Student: The target is a DUF3168 domain-containing protein from Methylovulum: MAPDLMLETVAWSFKEPLPDSPAALIDAISVYYAEINAPEPFDKALLASTSPFKHLAVRYKCWLPQTNEQNQVLEWGMVEMTASIDGDGKWLTYADILWQLHKAVYPYLKNTDHHYFEGLELTGESPEGATEYTVWLGS

The starting binder is a nanobody: QVQLQESGGGLVQAGGSLRLSCAASGSIDSNFLLGWYRQAPGKQRELVAVILNNQTAYADSVKGRFTISRDNAKNTVYLQMDSLRPEDTAVYYCNALNLENLERNYWGQGTQVTVSS

Structure prediction before any mutation:
Amino acid sequence: MAPDLMLETVAWSFKEPLPDSPAALIDAISVYYAEINAPEPFDKALLASTSPFKHLAVRYKCWLPQTNEQNQVLEWGMVEMTASIDGDGKWLTYADILWQLHKAVYPYLKNTDHHYFEGLELTGESPEGATEYTVWLGS
Amino acid sequence: QVQLQESGGGLVQAGGSLRLSCAASGSIDSNFLLGWYRQAPGKQRELVAVILNNQTAYADSVKGRFTISRDNAKNTVYLQMDSLRPEDTAVYYCNALNLENLERNYWGQGTQVTVSS
Repeated sequence: MAPDLMLETVAWSFKEPLPDSPAALIDAISVYYAEINAPEPFDKALLASTSPFKHLAVRYKCWLPQTNEQNQVLEWGMVEMTASIDGDGKWLTYADILWQLHKAVYPYLKNTDHHYFEGLELTGESPEGATEYTVWLGS
Repeated sequence: QVQLQESGGGLVQAGGSLRLSCAASGSIDSNFLLGWYRQAPGKQRELVAVILNNQTAYADSVKGRFTISRDNAKNTVYLQMDSLRPEDTAVYYCNALNLENLERNYWGQGTQVTVSS
């Protein structure tokens, strides 16, 4: 019973420093909401609650360096990366999911225009059979 | 300084499998994007697959047939190639690129993969 959308009501930026843990992420989002003068509070209880997943796959677009025939990096090209999010046999909280996603995308997105988290949309199954979501990113 | 050595190439019939290995010597930290590229005669070198930590990306032409993986204990990256086709014939190159310092970009010497019909 995978939801069509997850976390679409949570504002966050993957340019923010990676929090030390999922619990620290909840605190960091609270600070972030104050910094952006958010008109509504974010739902801390939702992030602390258990999701229906022990594992899932998340797909996102990022820019990676491309090389030429002379083995030099010339420009950046768009690719779709797939991150595996895993609870190590335990059910993931929504904070676990968002934190592991941040950890996965941070090396790529901390320096890009499209780093605002806008939610996860159910888009199928990964080749390995995991439920697959696609992240929506804004600028 | 990082040095990369590919192995496991060879001649295989269409539909067969090969596993490429890339052994890294030197310091590879978590900032390195590791991967495989290939270059067929008369064509530009193209991305096949990359891995960073637990994240992967594949060229559309190999999705579902090729799998990239890493053994941290052996400091080795693998490309499992299944359901090989003649169009997979190319020299396959291992690459390590530091995403925090793009001048740290290392290539292996390449290993030939030839898929006969």

Where do they meet?

Tutor: Mainly along target strands that carry Y60, L64 to N68 and V79 to S84, beside a helical patch with A104, P107 and Y108. Numbering runs sequentially along each chain, without an antibody scheme. In the binder's CDR2, T56 pairs its backbone with target T82, and Q55 hydrogen-bonds to target Y60 and the backbone of A104. Binder L33 in CDR1 rests on target L64, while L97 and L99 in CDR3 meet target P65. All structures and effects on binding here are computed estimates, untested by experiment.

Student: Does L52Q/E103T make the starting nanobody a weaker binder?

Tutor: No, it is predicted to be a far stronger one. In CDR2, L52 lies against target Y108, whereas glutamine hydrogen-bonds to it, and binder N54 gains a backbone pairing with target S84. Position 103 in CDR3 has no steady contact before or after. A polar partner may suit the tyrosine, but the substitutions come together, so neither gets sole credit. This candidate becomes the current lead.

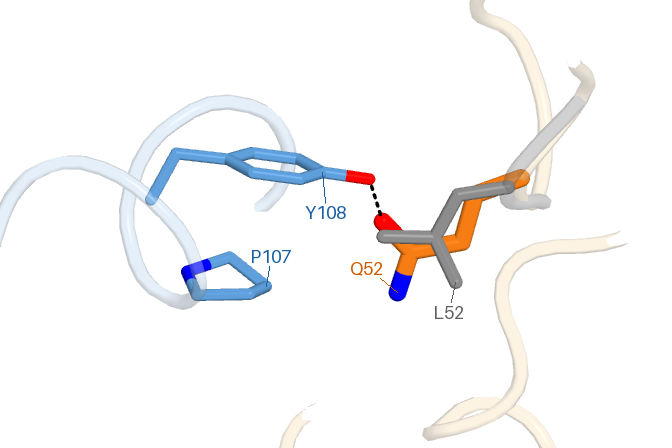
L52Q beside target P107 and Y108, with the old side chain gray, the new one orange and target residues blue. The close-ups each come from a single predicted structure, whose polar contacts are dashed; some don't hold up in repeat predictions, and the text doesn't count them.

Student: Claim: the V50W candidate binds better than the current lead. Agree or disagree?

Tutor: Disagree; it is predicted to bind far worse. V50 in CDR2 only grazes target L64 and M81. Tryptophan reaches target L64, Q66 and V79, but binder A57 loses target V79 and binder L102 loses target W76. The large ring probably makes room for itself at its neighbors' expense.

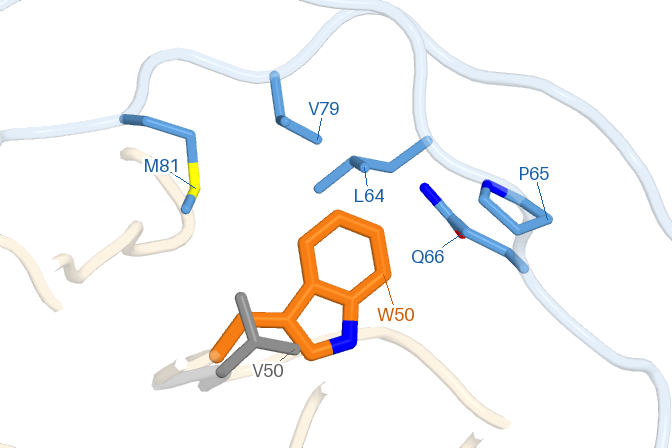
V50W among target L64, Q66, V79 and M81.

Student: Does N54E/L102S hurt binding?

Tutor: Yes, predicted binding suffers greatly. E54 keeps the backbone pairing with target S84, while serine in CDR3 gives up most of leucine's contact with target W76. The cost could lie in the new charge, the lost hydrophobic surface or both.

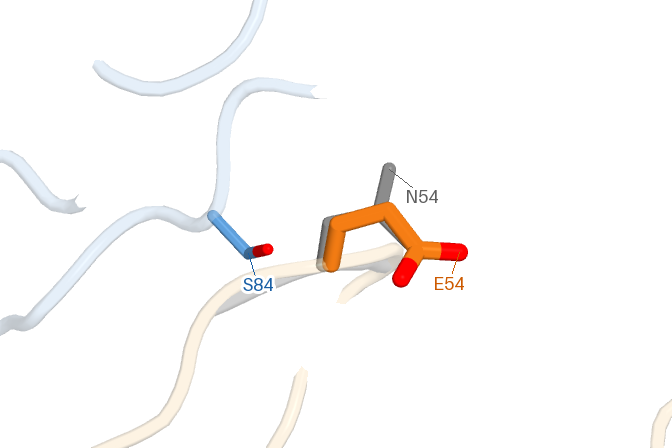
N54E next to target S84.

Student: Does Q55F make it a weaker binder?

Tutor: Yes, far weaker in the prediction. Q55 fits among target Y60, M81, A83 and A104, making hydrogen bonds that phenylalanine's side chain cannot. That loss is a plausible cause, but the candidate cannot be placed reliably on the target, so its contacts are unknown.

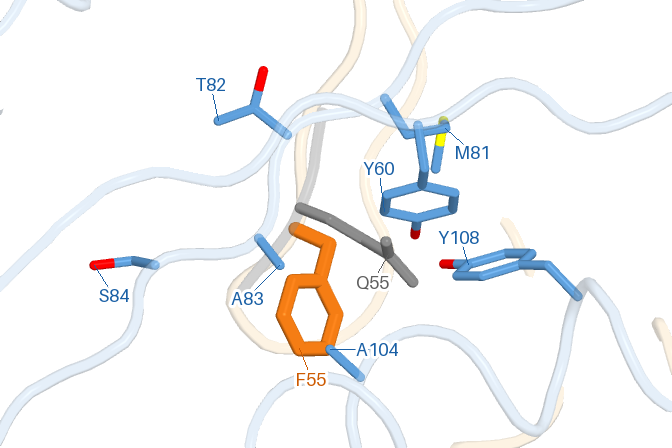
Q55F among target Y60, M81, A83 and A104.

Student: Claim: Q52K/E100W improves on the current lead. Agree or disagree?

Tutor: Disagree; computed binding is far worse. The substitutions remove the glutamine bonded to target Y108 and the CDR3 glutamate that forms a salt bridge with target K110. No dependable bound arrangement emerges, and the two effects cannot be separated.

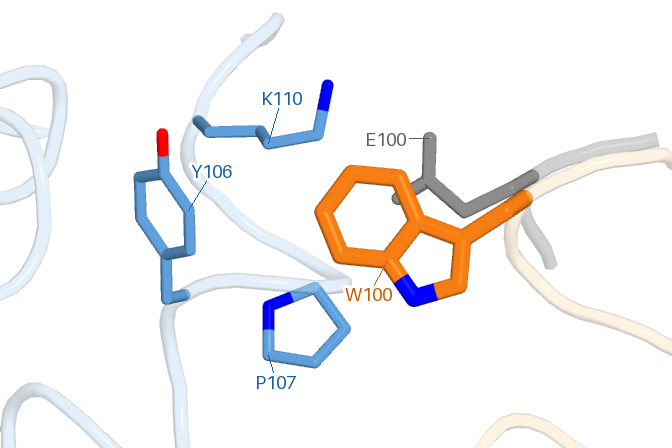
E100W near target Y106, P107 and K110.

Student: Does Q52I/N54Y hurt binding?

Tutor: Yes, it is expected to. Isoleucine trades the hydrogen bond to target Y108 for nonpolar contact, although binder N53 picks up a bond there. Y54 loses the pairing with target S84 and only brushes T82, and the salt bridge to target K110 goes too. A poorer fit of CDR2 along the strand may contribute.

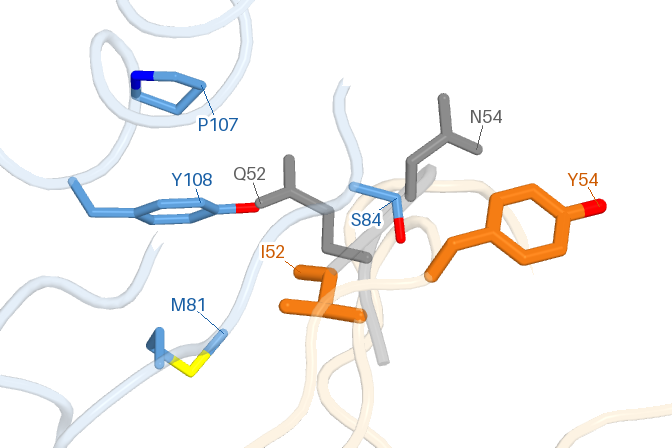
Q52I/N54Y with target M81, S84, P107 and Y108.

Student: Does L33A weaken the binder?

Tutor: Yes, modeled binding is weaker. Leucine reaches from CDR1 to target L64, while alanine loses that contact and just skims target Y108. It is probably too short to fill this hydrophobic space.

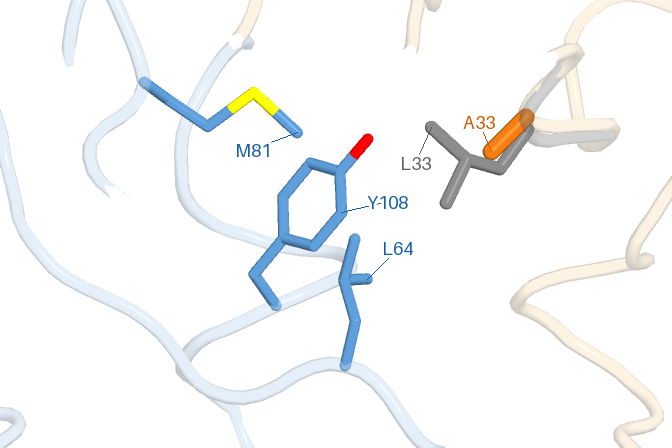
L33A near target L64, M81 and Y108.

Student: Claim: T56I gives a better binder than the current lead. Agree or disagree?

Tutor: Agree, it is predicted to bind far better. Both residues pair with target T82 through the backbone. Elsewhere, binder L33 gains target M81, and binder E100 loses its salt bridge to target K110, which thus looks dispensable. Isoleucine keeps threonine's strand-favoring branched shape and is more hydrophobic, but the contacts do not fully explain so large a gain. T56I joins the current lead.

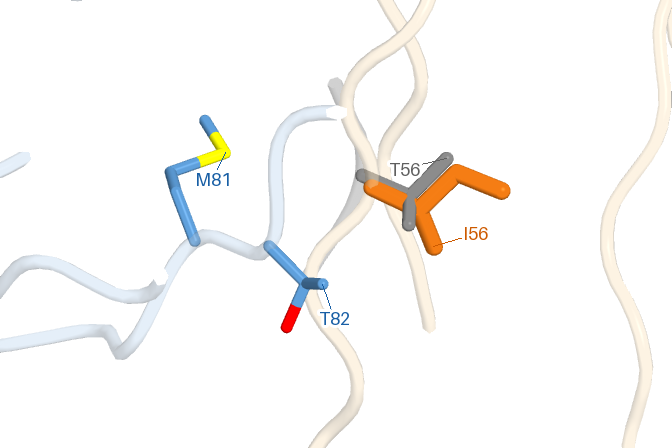
T56I alongside target M81 and T82.

Student: Does L33F hurt binding?

Tutor: Yes, badly, according to the prediction. Phenylalanine keeps target L64 and M81 and adds Y108, while binder L99 shifts off target P107 toward L64 and P65. Since alanine also fares worse, position 33 seems to need a side chain of about leucine's size.

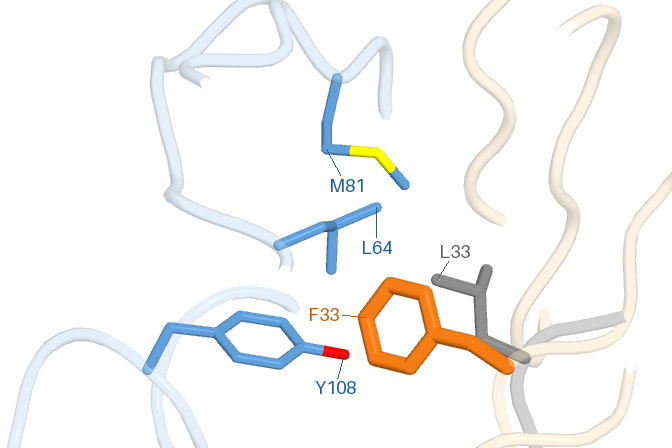
L33F among target L64, M81 and Y108.

Student: Does I56F/L99G/N105D make it a weaker binder?

Tutor: No, predicted binding is about the same. F56 keeps the backbone pairing and also leans on target T82. In CDR3, glycine gives up most of leucine's contact with target P107 and Y108, while position 105 exchanges a backbone hydrogen bond to target N71 for a bond to T67. Gains and losses may cancel, and the current lead stays.

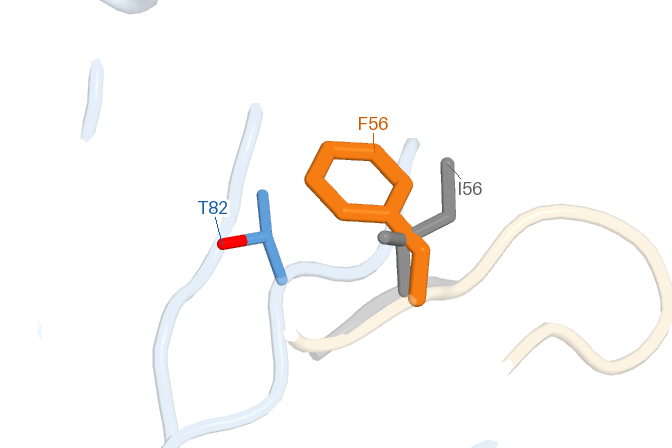
I56F beside target T82.

Student: Claim: Q55L/L102W binds better than the current lead. Agree or disagree?

Tutor: Disagree; it is expected to bind far worse, and its position on the target is too uncertain to read contacts from. Leucine cannot reproduce glutamine's hydrogen bonds to target Y60 and A104, which echoes Q55F. Tryptophan might also be too bulky where binder L102 meets target W76.

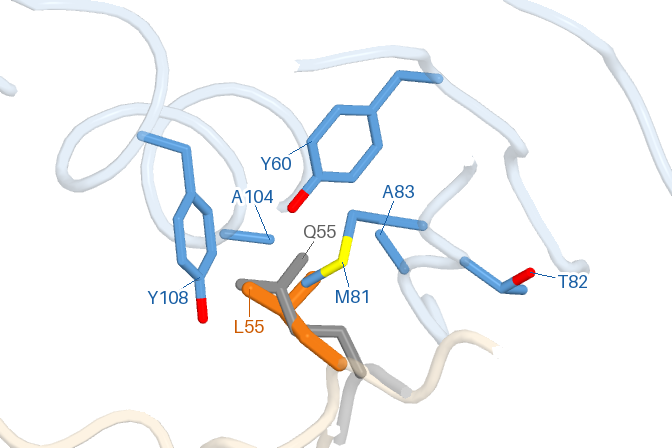
Q55L among target Y60, M81, A83 and A104.

Student: Does Q55N hurt binding?

Tutor: No, computed binding is essentially unchanged. The shorter asparagine loses close packing against target A83 and A104, yet still hydrogen-bonds to Y60 and the A104 backbone. This suggests that the amide matters more than the length of the side chain. The current lead keeps Q55.

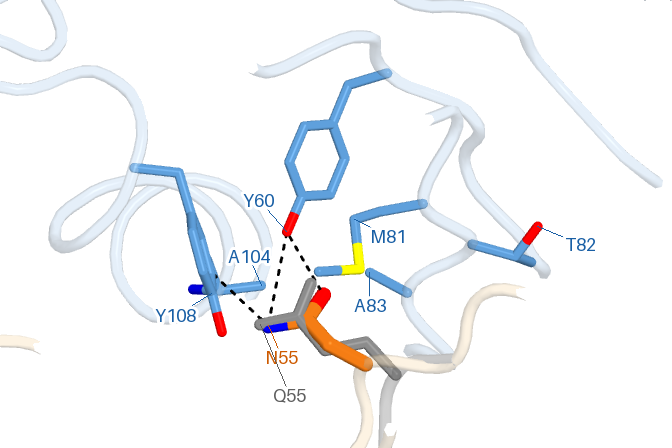
Q55N with target Y60, M81, A83 and A104.

Student: Does N54T make the binder weaker?

Tutor: Yes, it is predicted to be far weaker. The backbone pairing with target S84 disappears, leaving only glancing contact with T82 and S84. Threonine branches close to the backbone and may bend this part of CDR2 out of alignment.

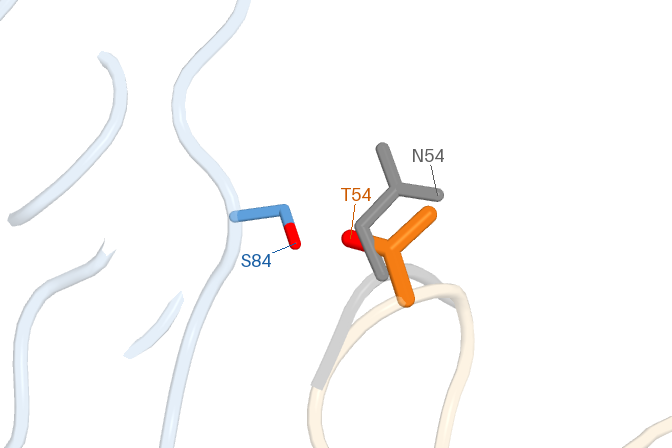
N54T beside target S84.

Student: Claim: Q55N/A57G/N105S beats the current lead. Agree or disagree?

Tutor: Agree, modeled binding is better. N55 keeps the amide's hydrogen bonds and sits against target M81, while G57 gives up most of alanine's contact with target V79 and M81. In CDR3, S105 retains the backbone bond to target N71 and adds a hydrogen bond to T67. Q55N alone is about neutral, so the gain presumably involves the other substitutions or the combination. All three enter the current lead.

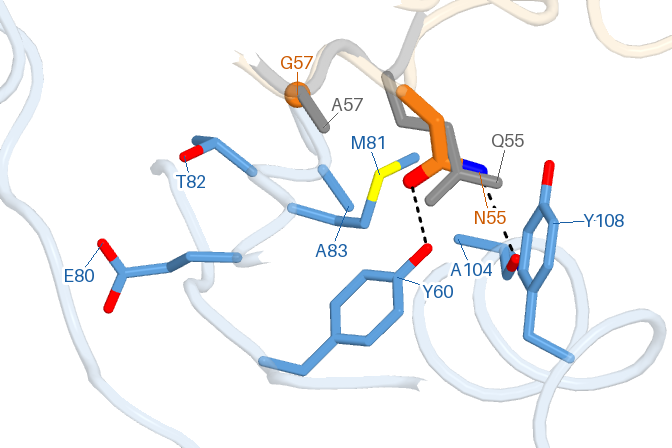
Q55N/A57G with target Y60, E80, M81 and A104.

Student: Does G57L/L99M hurt binding?

Tutor: Yes, the predicted loss is large. Methionine meets target P107 and Y108 as leucine does. L57 reaches target V79, but binder V50 loses target M81, and binder K63 loses a salt bridge with target E80. Crowding at 57 is a reasonable suspect, though it is not tested alone.

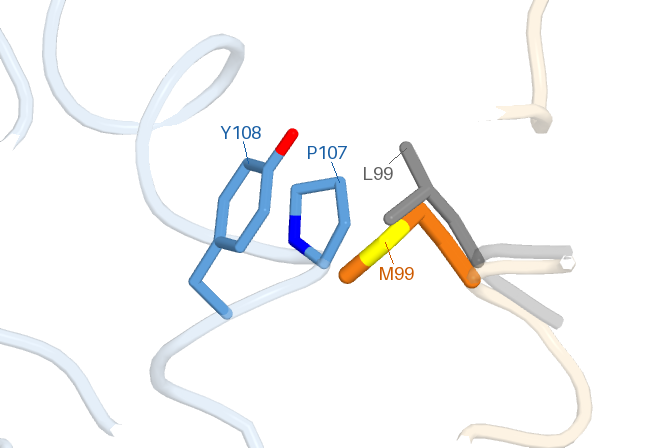
L99M beside target P107 and Y108.

Student: Does L97A make it a weaker binder?

Tutor: No, expected binding hardly moves. Alanine loses the contact with target P65, while binder T103 picks one up, which may compensate. The current lead keeps L97.

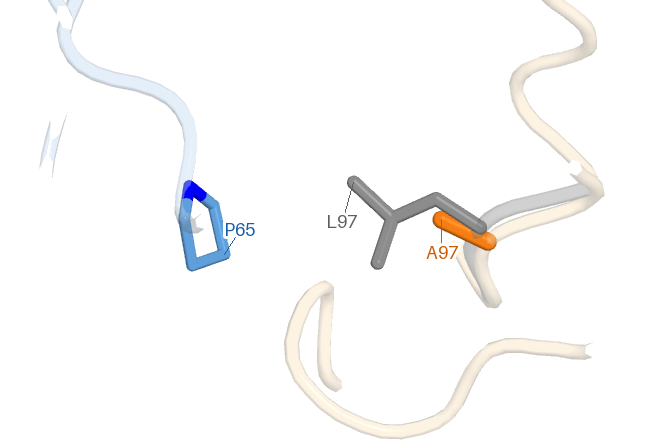
L97A near target P65.

Student: Claim: R104L binds better than the current lead. Agree or disagree?

Tutor: Disagree; the prediction is about equal. This CDR3 arginine lies against N71 in a target loop, which leucine scarcely reaches. Neither that contact nor the charge appears to matter much, and the substitution is not kept.

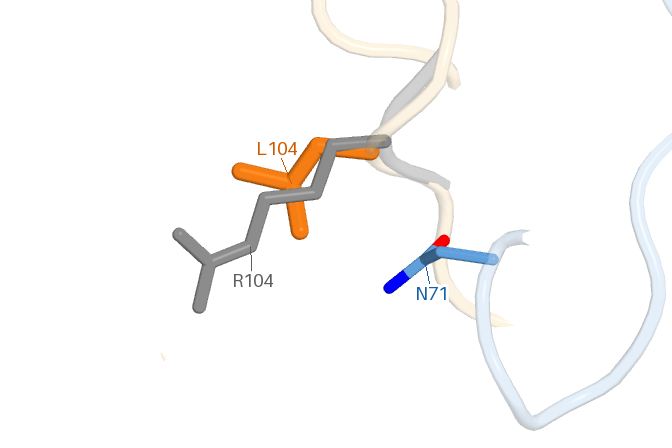
R104L near target N71.

Student: Does I56K/R104D/S105H hurt binding?

Tutor: Yes, computed binding is worse. K56 preserves the pairing with target T82, but D104 has no steady contact. H105 keeps the backbone bond to target N71 and rests on T67 without serine's hydrogen bond. That missing bond or either new charge could be responsible.

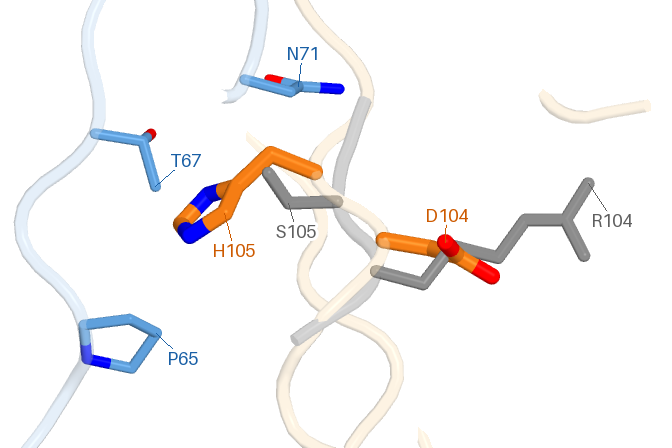
R104D/S105H with target P65, T67 and N71.

Student: Which design comes out best overall?

Tutor: The one carrying L52Q/Q55N/T56I/A57G/E103T/N105S. It is predicted to bind far better than the start, with a confidently modeled interface: QVQLQESGGGLVQAGGSLRLSCAASGSIDSNFLLGWYRQAPGKQRELVAVIQNNNIGYADSVKGRFTISRDNAKNTVYLQMDSLRPEDTAVYYCNALNLENLTRSYWGQGTQVTVSS

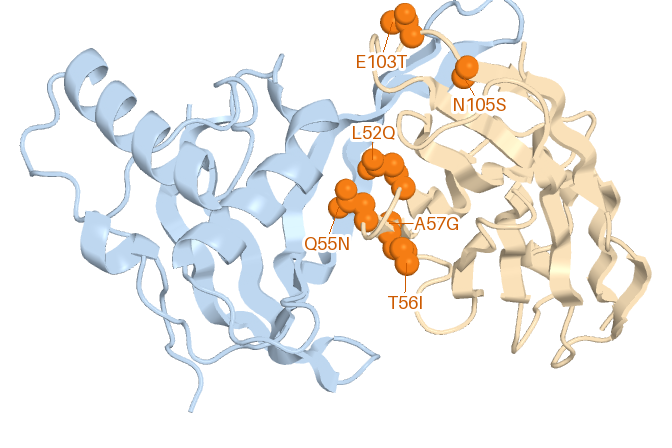
The final complex, with the target pale blue, the binder pale orange and side chains that differ from the start as orange spheres.

Student: So what does this target want from a binder?

Tutor: The predictions favor a CDR2 that pairs its backbone with target T82 and S84, using asparagine at 54 and isoleucine at 56. At binder position 55 they favor an amide, asparagine or glutamine, to hydrogen-bond with target Y60 and the A104 backbone. A medium-sized hydrophobic residue, leucine, suits binder position 33 against target L64.

The favored design also offers glutamine at 52 to target Y108 and serine at 105 to target T67, and has glycine at 57, although each arrives with other substitutions. Its framework contributes as well, with K63 forming a salt bridge to target E80 and W107 lying against target T67 and E69. Binder positions 97 and 104 look more tolerant.

The predictions argue against hydrophobic replacements at 55, threonine at 54, alanine or phenylalanine at 33, tryptophan at 50 and probably bulk at 57. Around the target's strands, they favor side chains that fit the available space and preserve the hydrogen bonds, even when a larger one would touch more of the target.